Interviewer: The target is a bacterial TIGR03643 family protein.

Target sequence: MVEKKNLKEFEISEIIEMALSDHVSFSQIESQYGLSDKQVKQLMRENLKPSSYKNWRTRVRKFGDRRQSYK

Starting binder: NELLEFFLRKISIVRSILISEGKLSPEIDRQLDVVRSNIEAYFAKNGESATYKSVRRFLSRSPDTRALYRDLMSVLSDKYRAFIVLFQPLQ

Backbone model:
């Protein structure tokens, strides 16, 4: 069961910065904000222009530390 | 001011992590105080007009912030990187 958090605008801004950073994993975002990978992806889709979201998603898949071999 | 408290709490959390890791040197402790003071001065001047983006832009232009980020990146384990995003250079 996934519960949506009431996030302040500045918290959303920080999450976006975390997700864009090459140094911050989805696990680290979840530790601070309780958001799953899917919730972070949805938040990025809602807050980035479509082309920026596509570029970010491609970068995350290509260079992510998500161990795709276990899916 | 809720936004000011947000940034000051991030400074406090970073200091706590450094203490727990045995990595809080006197130099890094002073750097944290300098950046904290710069944030406080920014809010004293700008008040309610400050936004997350305006504070981040202000921080990214400051040599104090860049020096702190360099030192934090050199001493903190990778698992704490989410806590220092506020100090990293803007893209």
């Amino acid at each position: 069961m996934v519960e949506k958090k009431n996030l302040k605008e500045f918290e959303i801004s920080e999450i976006i910065e975390m997700a864009l950073s090459d140094h911050v994993s989805f696990s680290q975002i979840e530790s601070q904000y309780g958001l799953s990978d899917k919730q972070v992806k949805q938040l990025m889709r809602e807050n980035l222009k479509p082309s920026s979201y596509k570029n970010w998603r491609t970068r995350v898949r290509k260079f992510g530390d998500r161990r795709q071999s276990y899916k | 001011n809720e936004l000011l408290e947000f940034f000051l709490r991030k400074i406090s959390i970073v200091r706590s992590i450094l203490i727990s890791e045995g990595k809080l040197s006197p130099e890094i402790d002073r750097q944290l105080d300098v950046v904290r003071s710069n944030i406080e001065a920014y809010f004293a001047k700008n008040g309610e007009s400050a936004t997350y983006k305006s504070v981040r832009r202000f921080l990214s232009r400051s040599p104090d912030t860049r020096a702190l980020y360099r030192d934090l990146m050199s001493v903190l384990s990778d698992k704490y990187r989410a806590f220092i995003v506020l100090f990293q250079p803007l893209q």

Designer: Every structure and outcome here is computed by a prediction model, so real binding may differ.

Interviewer: What does F6Y do in the binder's first helix?

Designer: Computed binding goes down. Phe6 rests against the target's Phe10 and Glu14. Tyrosine keeps both, reaches Glu11, and hydrogen bonds to the target's Glu14 and Tyr33. The added contacts don't explain the decline, though partly burying a hydroxyl may cost more than its bonds return.

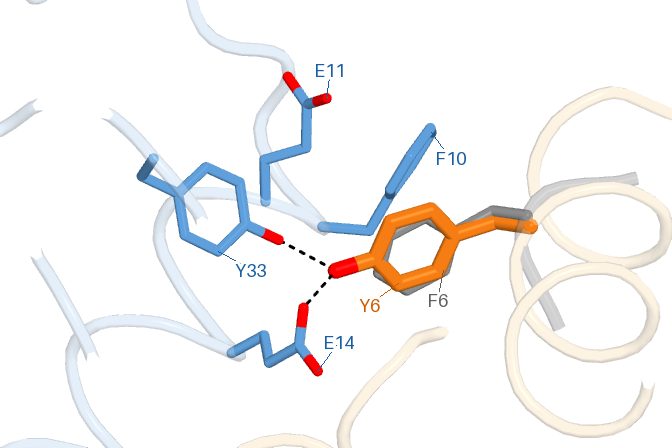
F6Y with the target's Phe10, Glu11, Glu14 and Tyr33; close-ups show the old side chain in gray, the new in orange and target residues in blue. Dashes in these pictures mark polar contacts in a single prediction; the discussion ignores those that don't recur across predictions.

Interviewer: And Q88S, in the loop at the binder's tail?

Designer: The prediction is essentially unchanged. Gln88 hydrogen bonds to the target's Ser21, while the shorter serine makes no lasting contact. That bond seems to contribute little, and the starting design remains the baseline.

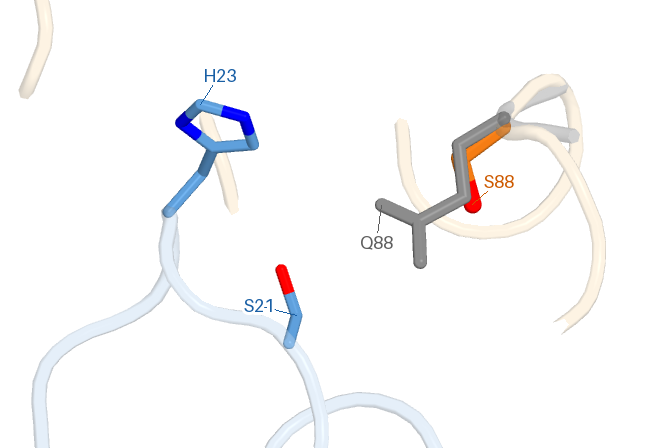
Q88S with the target's Ser21 and His23.

Interviewer: What about R81H, in helix 5?

Designer: It comes out ahead in the prediction and becomes the baseline. Arg81 lies against the target's His23. Histidine keeps that contact and adds a hydrogen bond to the His23 backbone. The binder's backbone at positions 81 and 82 now bonds to the target's Gln28, which Ala82 also touches. The compact ring may let this helix settle more snugly.

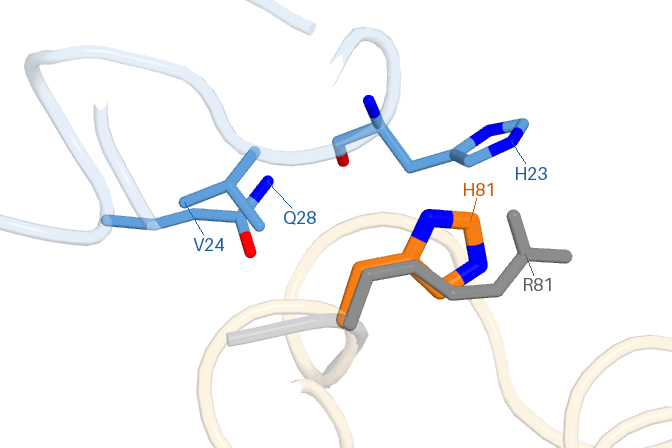
R81H with the target's His23, Val24 and Gln28.

Interviewer: How do K10L and A82I fare together?

Designer: Computed binding drops sharply, and the model cannot place the binder reliably. In the baseline, Lys10 in helix 1 forms a salt bridge with the target's Glu14 and a hydrogen bond with Gln32, while Ala82 nestles against the target's Met18, Val24 and Gln28. Leucine cannot make those polar bonds, and branched isoleucine may crowd helix 5. Either could be responsible.

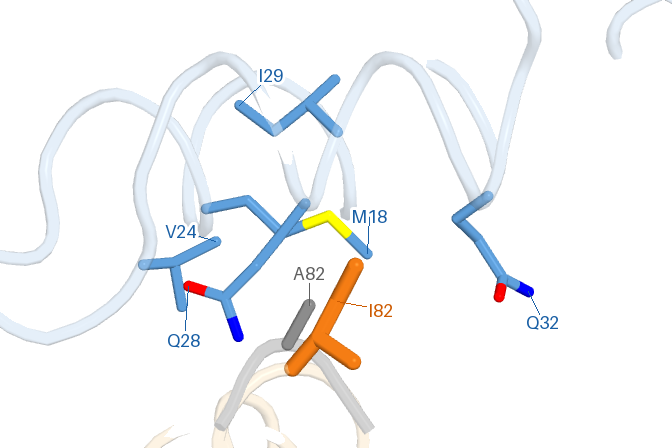
A82I with the target's Met18, Val24, Gln28, Ile29 and Gln32.

Interviewer: What happens with K79L and H81Y, both in helix 5?

Designer: Predicted binding holds level, so neither is kept. Lysine and leucine at 79 both merely graze the target's Gln28. Tyr81 loses the bond to the target's His23 backbone, but still leans on that residue and keeps its own backbone bond to Gln28. Another ring appears acceptable here.

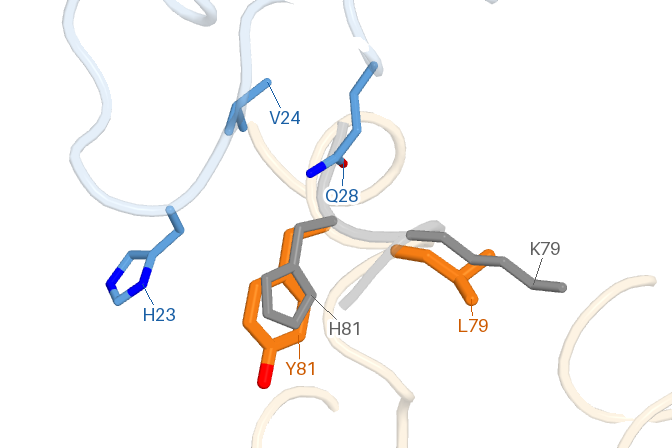
H81Y and K79L with the target's His23, Val24 and Gln28.

Interviewer: And Y69F in helix 4, with L90A in the tail?

Designer: The pair ties with the baseline in the prediction. Position 69 only brushes the target's His23, with or without its hydroxyl. Alanine gives up Leu90's faint contact with the target's Glu17, and the binder's Val85 loses touch with Glu17 too. Both replaced positions look peripheral.

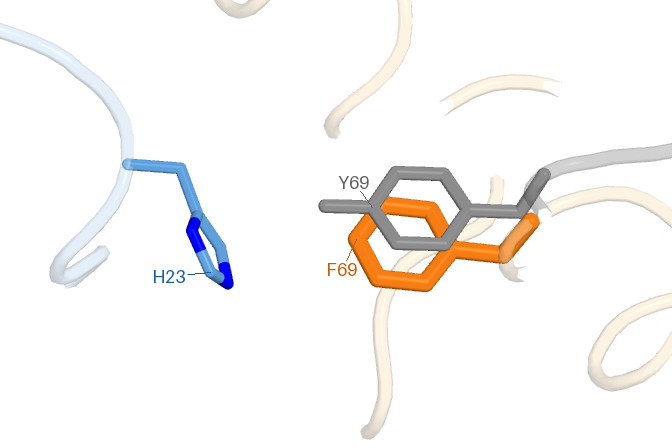
Y69F with the target's His23.

Interviewer: What comes of L3Y in helix 1 and D78E in helix 5?

Designer: The design falls far behind in the prediction. Tyr3 meets the target's Phe10 as leucine does. Glu78 keeps Asp78's backbone bond to the target's Gln28 but loses its contact with Lys71. The binder's Val85 gains the target's Glu14, yet Glu2 stops resting on the target's Lys8, and positions 81 and 82 lose their backbone bonds to Gln28. The larger side chains may disturb how the helices sit, but their effects can't be separated.

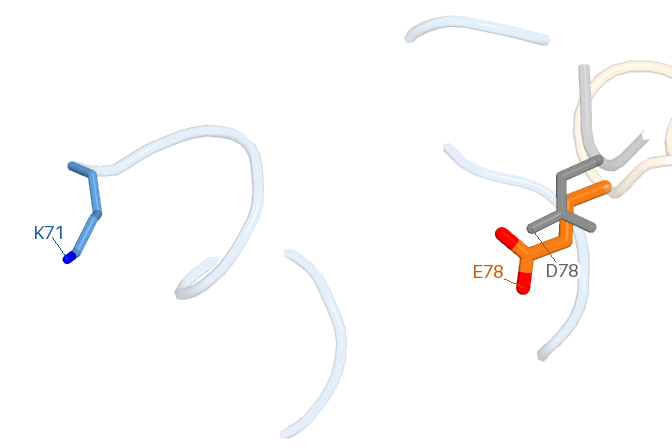
D78E with the target's Lys71.

Interviewer: How about V35A in helix 2, together with A82G?

Designer: Computed binding goes up, and both replacements join R81H in the baseline. Position 35 has no stable contact with the target before or after. Glycine gives up Ala82's contacts with the target's Met18, Val24 and Gln28, but its backbone bonds to Gln32 as well as Gln28. His81 loses its bond to the target's His23 backbone. Removing the methyl at 82 may allow a closer approach, although V35A could contribute indirectly.

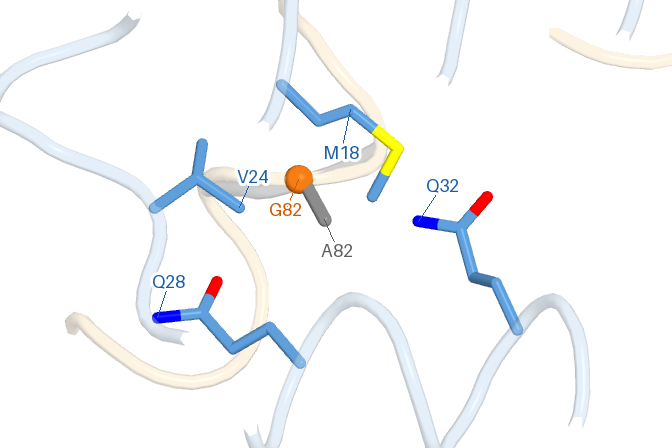
A82G with the target's Met18, Val24, Gln28 and Gln32.

Interviewer: What does K10E do on its own?

Designer: Computed binding goes down steeply, and the binder shifts position. Lys10's bonds to the target's Glu14 and Gln32 vanish, and glutamate finds no lasting partner. His81 parts from the target's His23, and both it and Gly82 lose their backbone bonds to Gln28. Repulsion probably replaces attraction on this acidic stretch of the target.

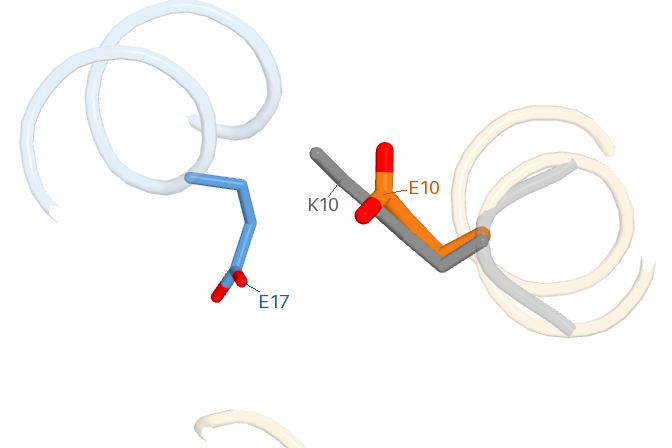
K10E with the target's Glu17, the old binder overlaid on the new pose.

Interviewer: And K10H combined with H81V?

Designer: That comes out behind in the prediction. His10 touches and hydrogen bonds to the target's Glu14, but lacks lysine's salt bridge and its bond to Gln32. Val81 still meets the target's His23, without histidine's backbone bond to Gln28. The binder's Gly82 also loses the target's Gln32, and Val85 loses Glu17. A mostly neutral histidine may substitute poorly for lysine, though valine could share the blame.

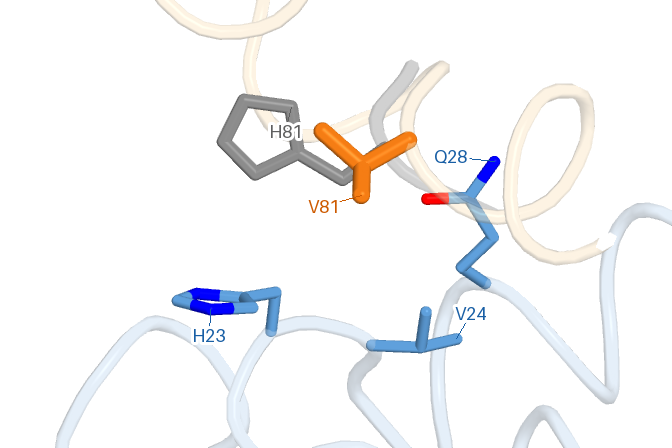
H81V with the target's His23, Val24 and Gln28.

Interviewer: What is the effect of R56N, in helix 3?

Designer: Computed binding goes down. Arg56 forms a salt bridge with the target's Glu17, which the short, neutral asparagine hardly reaches. Gly82's backbone bond to the target's Gln32 also disappears. Length and positive charge both seem useful here.

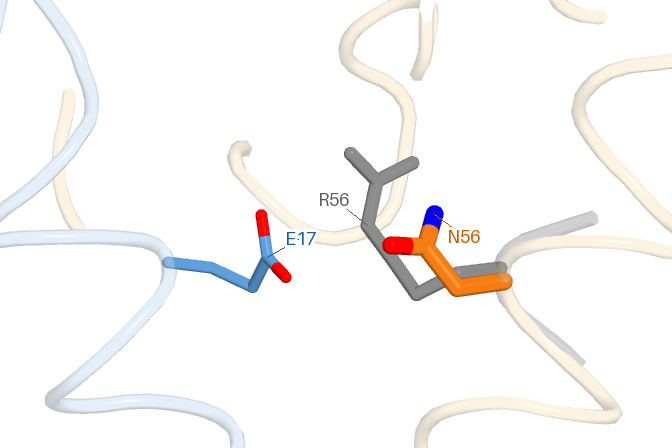
R56N with the target's Glu17.

Interviewer: How does F6M compare?

Designer: The prediction is about even, so Phe6 stays. Methionine covers the target's Phe10 and Glu14 just as phenylalanine does. With the tyrosine result, this suggests that a nonpolar side chain matters more than an aromatic ring.

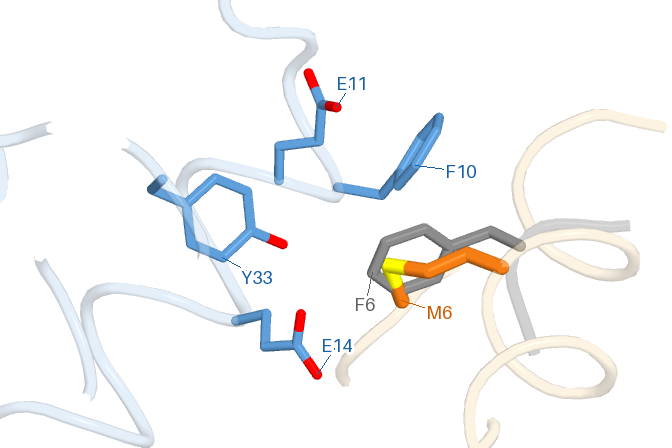
F6M with the target's Phe10, Glu11, Glu14 and Tyr33.

Interviewer: What about L3Q, with M73L in helix 4?

Designer: This step lands far behind in the prediction. Gln3 still lies against the target's Phe10, and Leu73 against its His23, so the contacts offer no explanation. One possibility is that a polar amide suits the Phe10 ring poorly, but this step alone can't single out either replacement.

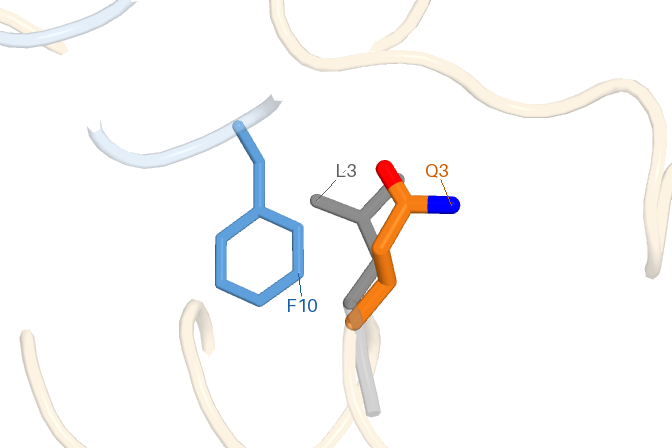
L3Q with the target's Phe10.

Interviewer: And G82E?

Designer: Computed binding declines. Glutamate touches the target's Met18, Val24 and Gln28 and hydrogen bonds to Gln28, while the binder's Lys79 gains a backbone bond there. However, His81 loses its backbone bond to Gln28, and the binder's Lys10, Phe83 and position 82 all lose the target's Gln32. A bulky, charged group seems ill suited to this tight, partly nonpolar spot.

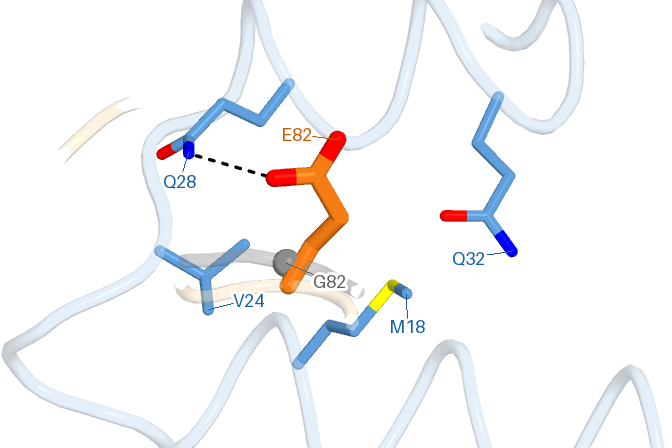
G82E with the target's Met18, Val24, Gln28 and Gln32.

Interviewer: What follows from Y52K in helix 3, with Q88H?

Designer: Computed binding goes down by a wide margin. Tyr52 spreads across the target's Phe10, Ser13, Glu14 and Glu17. Lysine still touches the first three and forms a salt bridge with Glu17. His88 trades glutamine's hydrogen bond to the target's Ser21 for a glancing contact. Since Q88S loses that bond harmlessly, the missing broad ring at 52 is the likelier cause, though it isn't isolated.

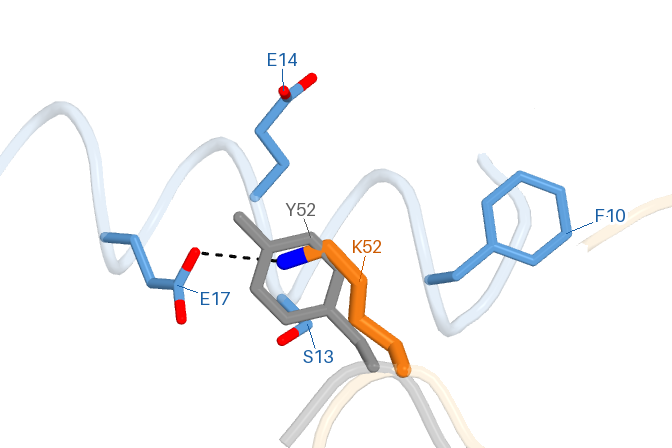
Y52K with the target's Phe10, Ser13, Glu14 and Glu17.

Interviewer: And M73L paired with D78K?

Designer: Computed binding hardly moves, and the baseline stands. Leu73 keeps methionine's contact with the target's His23, and Lys78 keeps aspartate's backbone bond to Gln28. The binder's Val85 gains the target's Glu14, and Gln88 bonds to the side chain and backbone of Glu17, without a net benefit. Tolerance of these replacements points toward position 3 in the earlier L3Q and L3Y steps, although their partners aren't fully cleared.

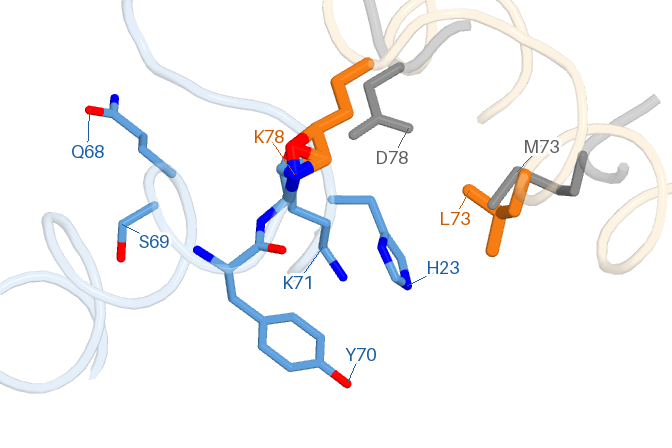
D78K and M73L with the target's His23, Gln68, Ser69, Tyr70 and Lys71.

Interviewer: Which design is best overall?

Designer: The one carrying V35A, R81H and A82G. It comes out far ahead of the start in the prediction, with a confidently modelled interface.

Final binder: NELLEFFLRKISIVRSILISEGKLSPEIDRQLDVARSNIEAYFAKNGESATYKSVRRFLSRSPDTRALYRDLMSVLSDKYHGFIVLFQPLQ

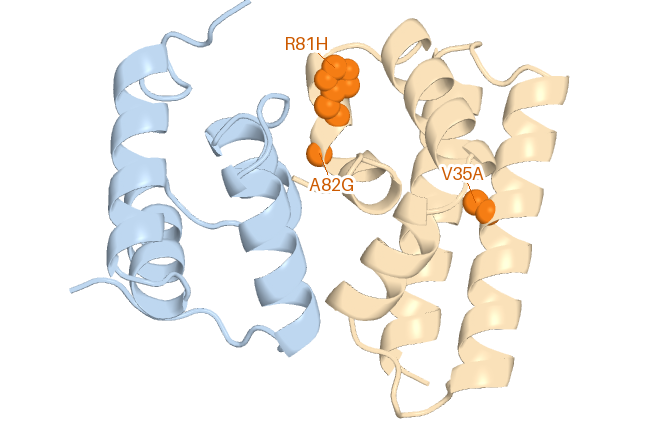
The final complex, with the target in pale blue, the binder in pale orange and side chains that differ from the start as orange spheres.

Interviewer: What does this target want from a binder?

Designer: The predictions favor long, positive side chains facing its acidic helix: the binder's Lys10 for the target's Glu14, and Arg56 for Glu17. Around the target's Phe10, they favor nonpolar cover from the binder's Leu3 and from phenylalanine or methionine at 6, and probably the broad ring of Tyr52. The binder's Glu2 adds a salt bridge to the target's Lys8.

They also favor a close approach by helix 5, whose backbone bonds to the target's Gln28 and Gln32. That means very little bulk at 82, glycine in the best design, and a ring such as histidine at 81 against the target's His23. Alongside, the binder's Phe83 meets the target's Gln32, and Val85 meets Glu17 and Met18. Binder positions 69, 79, 88 and 90 look more forgiving.

The predictions argue against a negative charge at 10, a short neutral residue at 56, tyrosine at 6, large side chains at 82 and, less certainly, polar groups at 3. Extra contacts alone are no guarantee of better computed binding.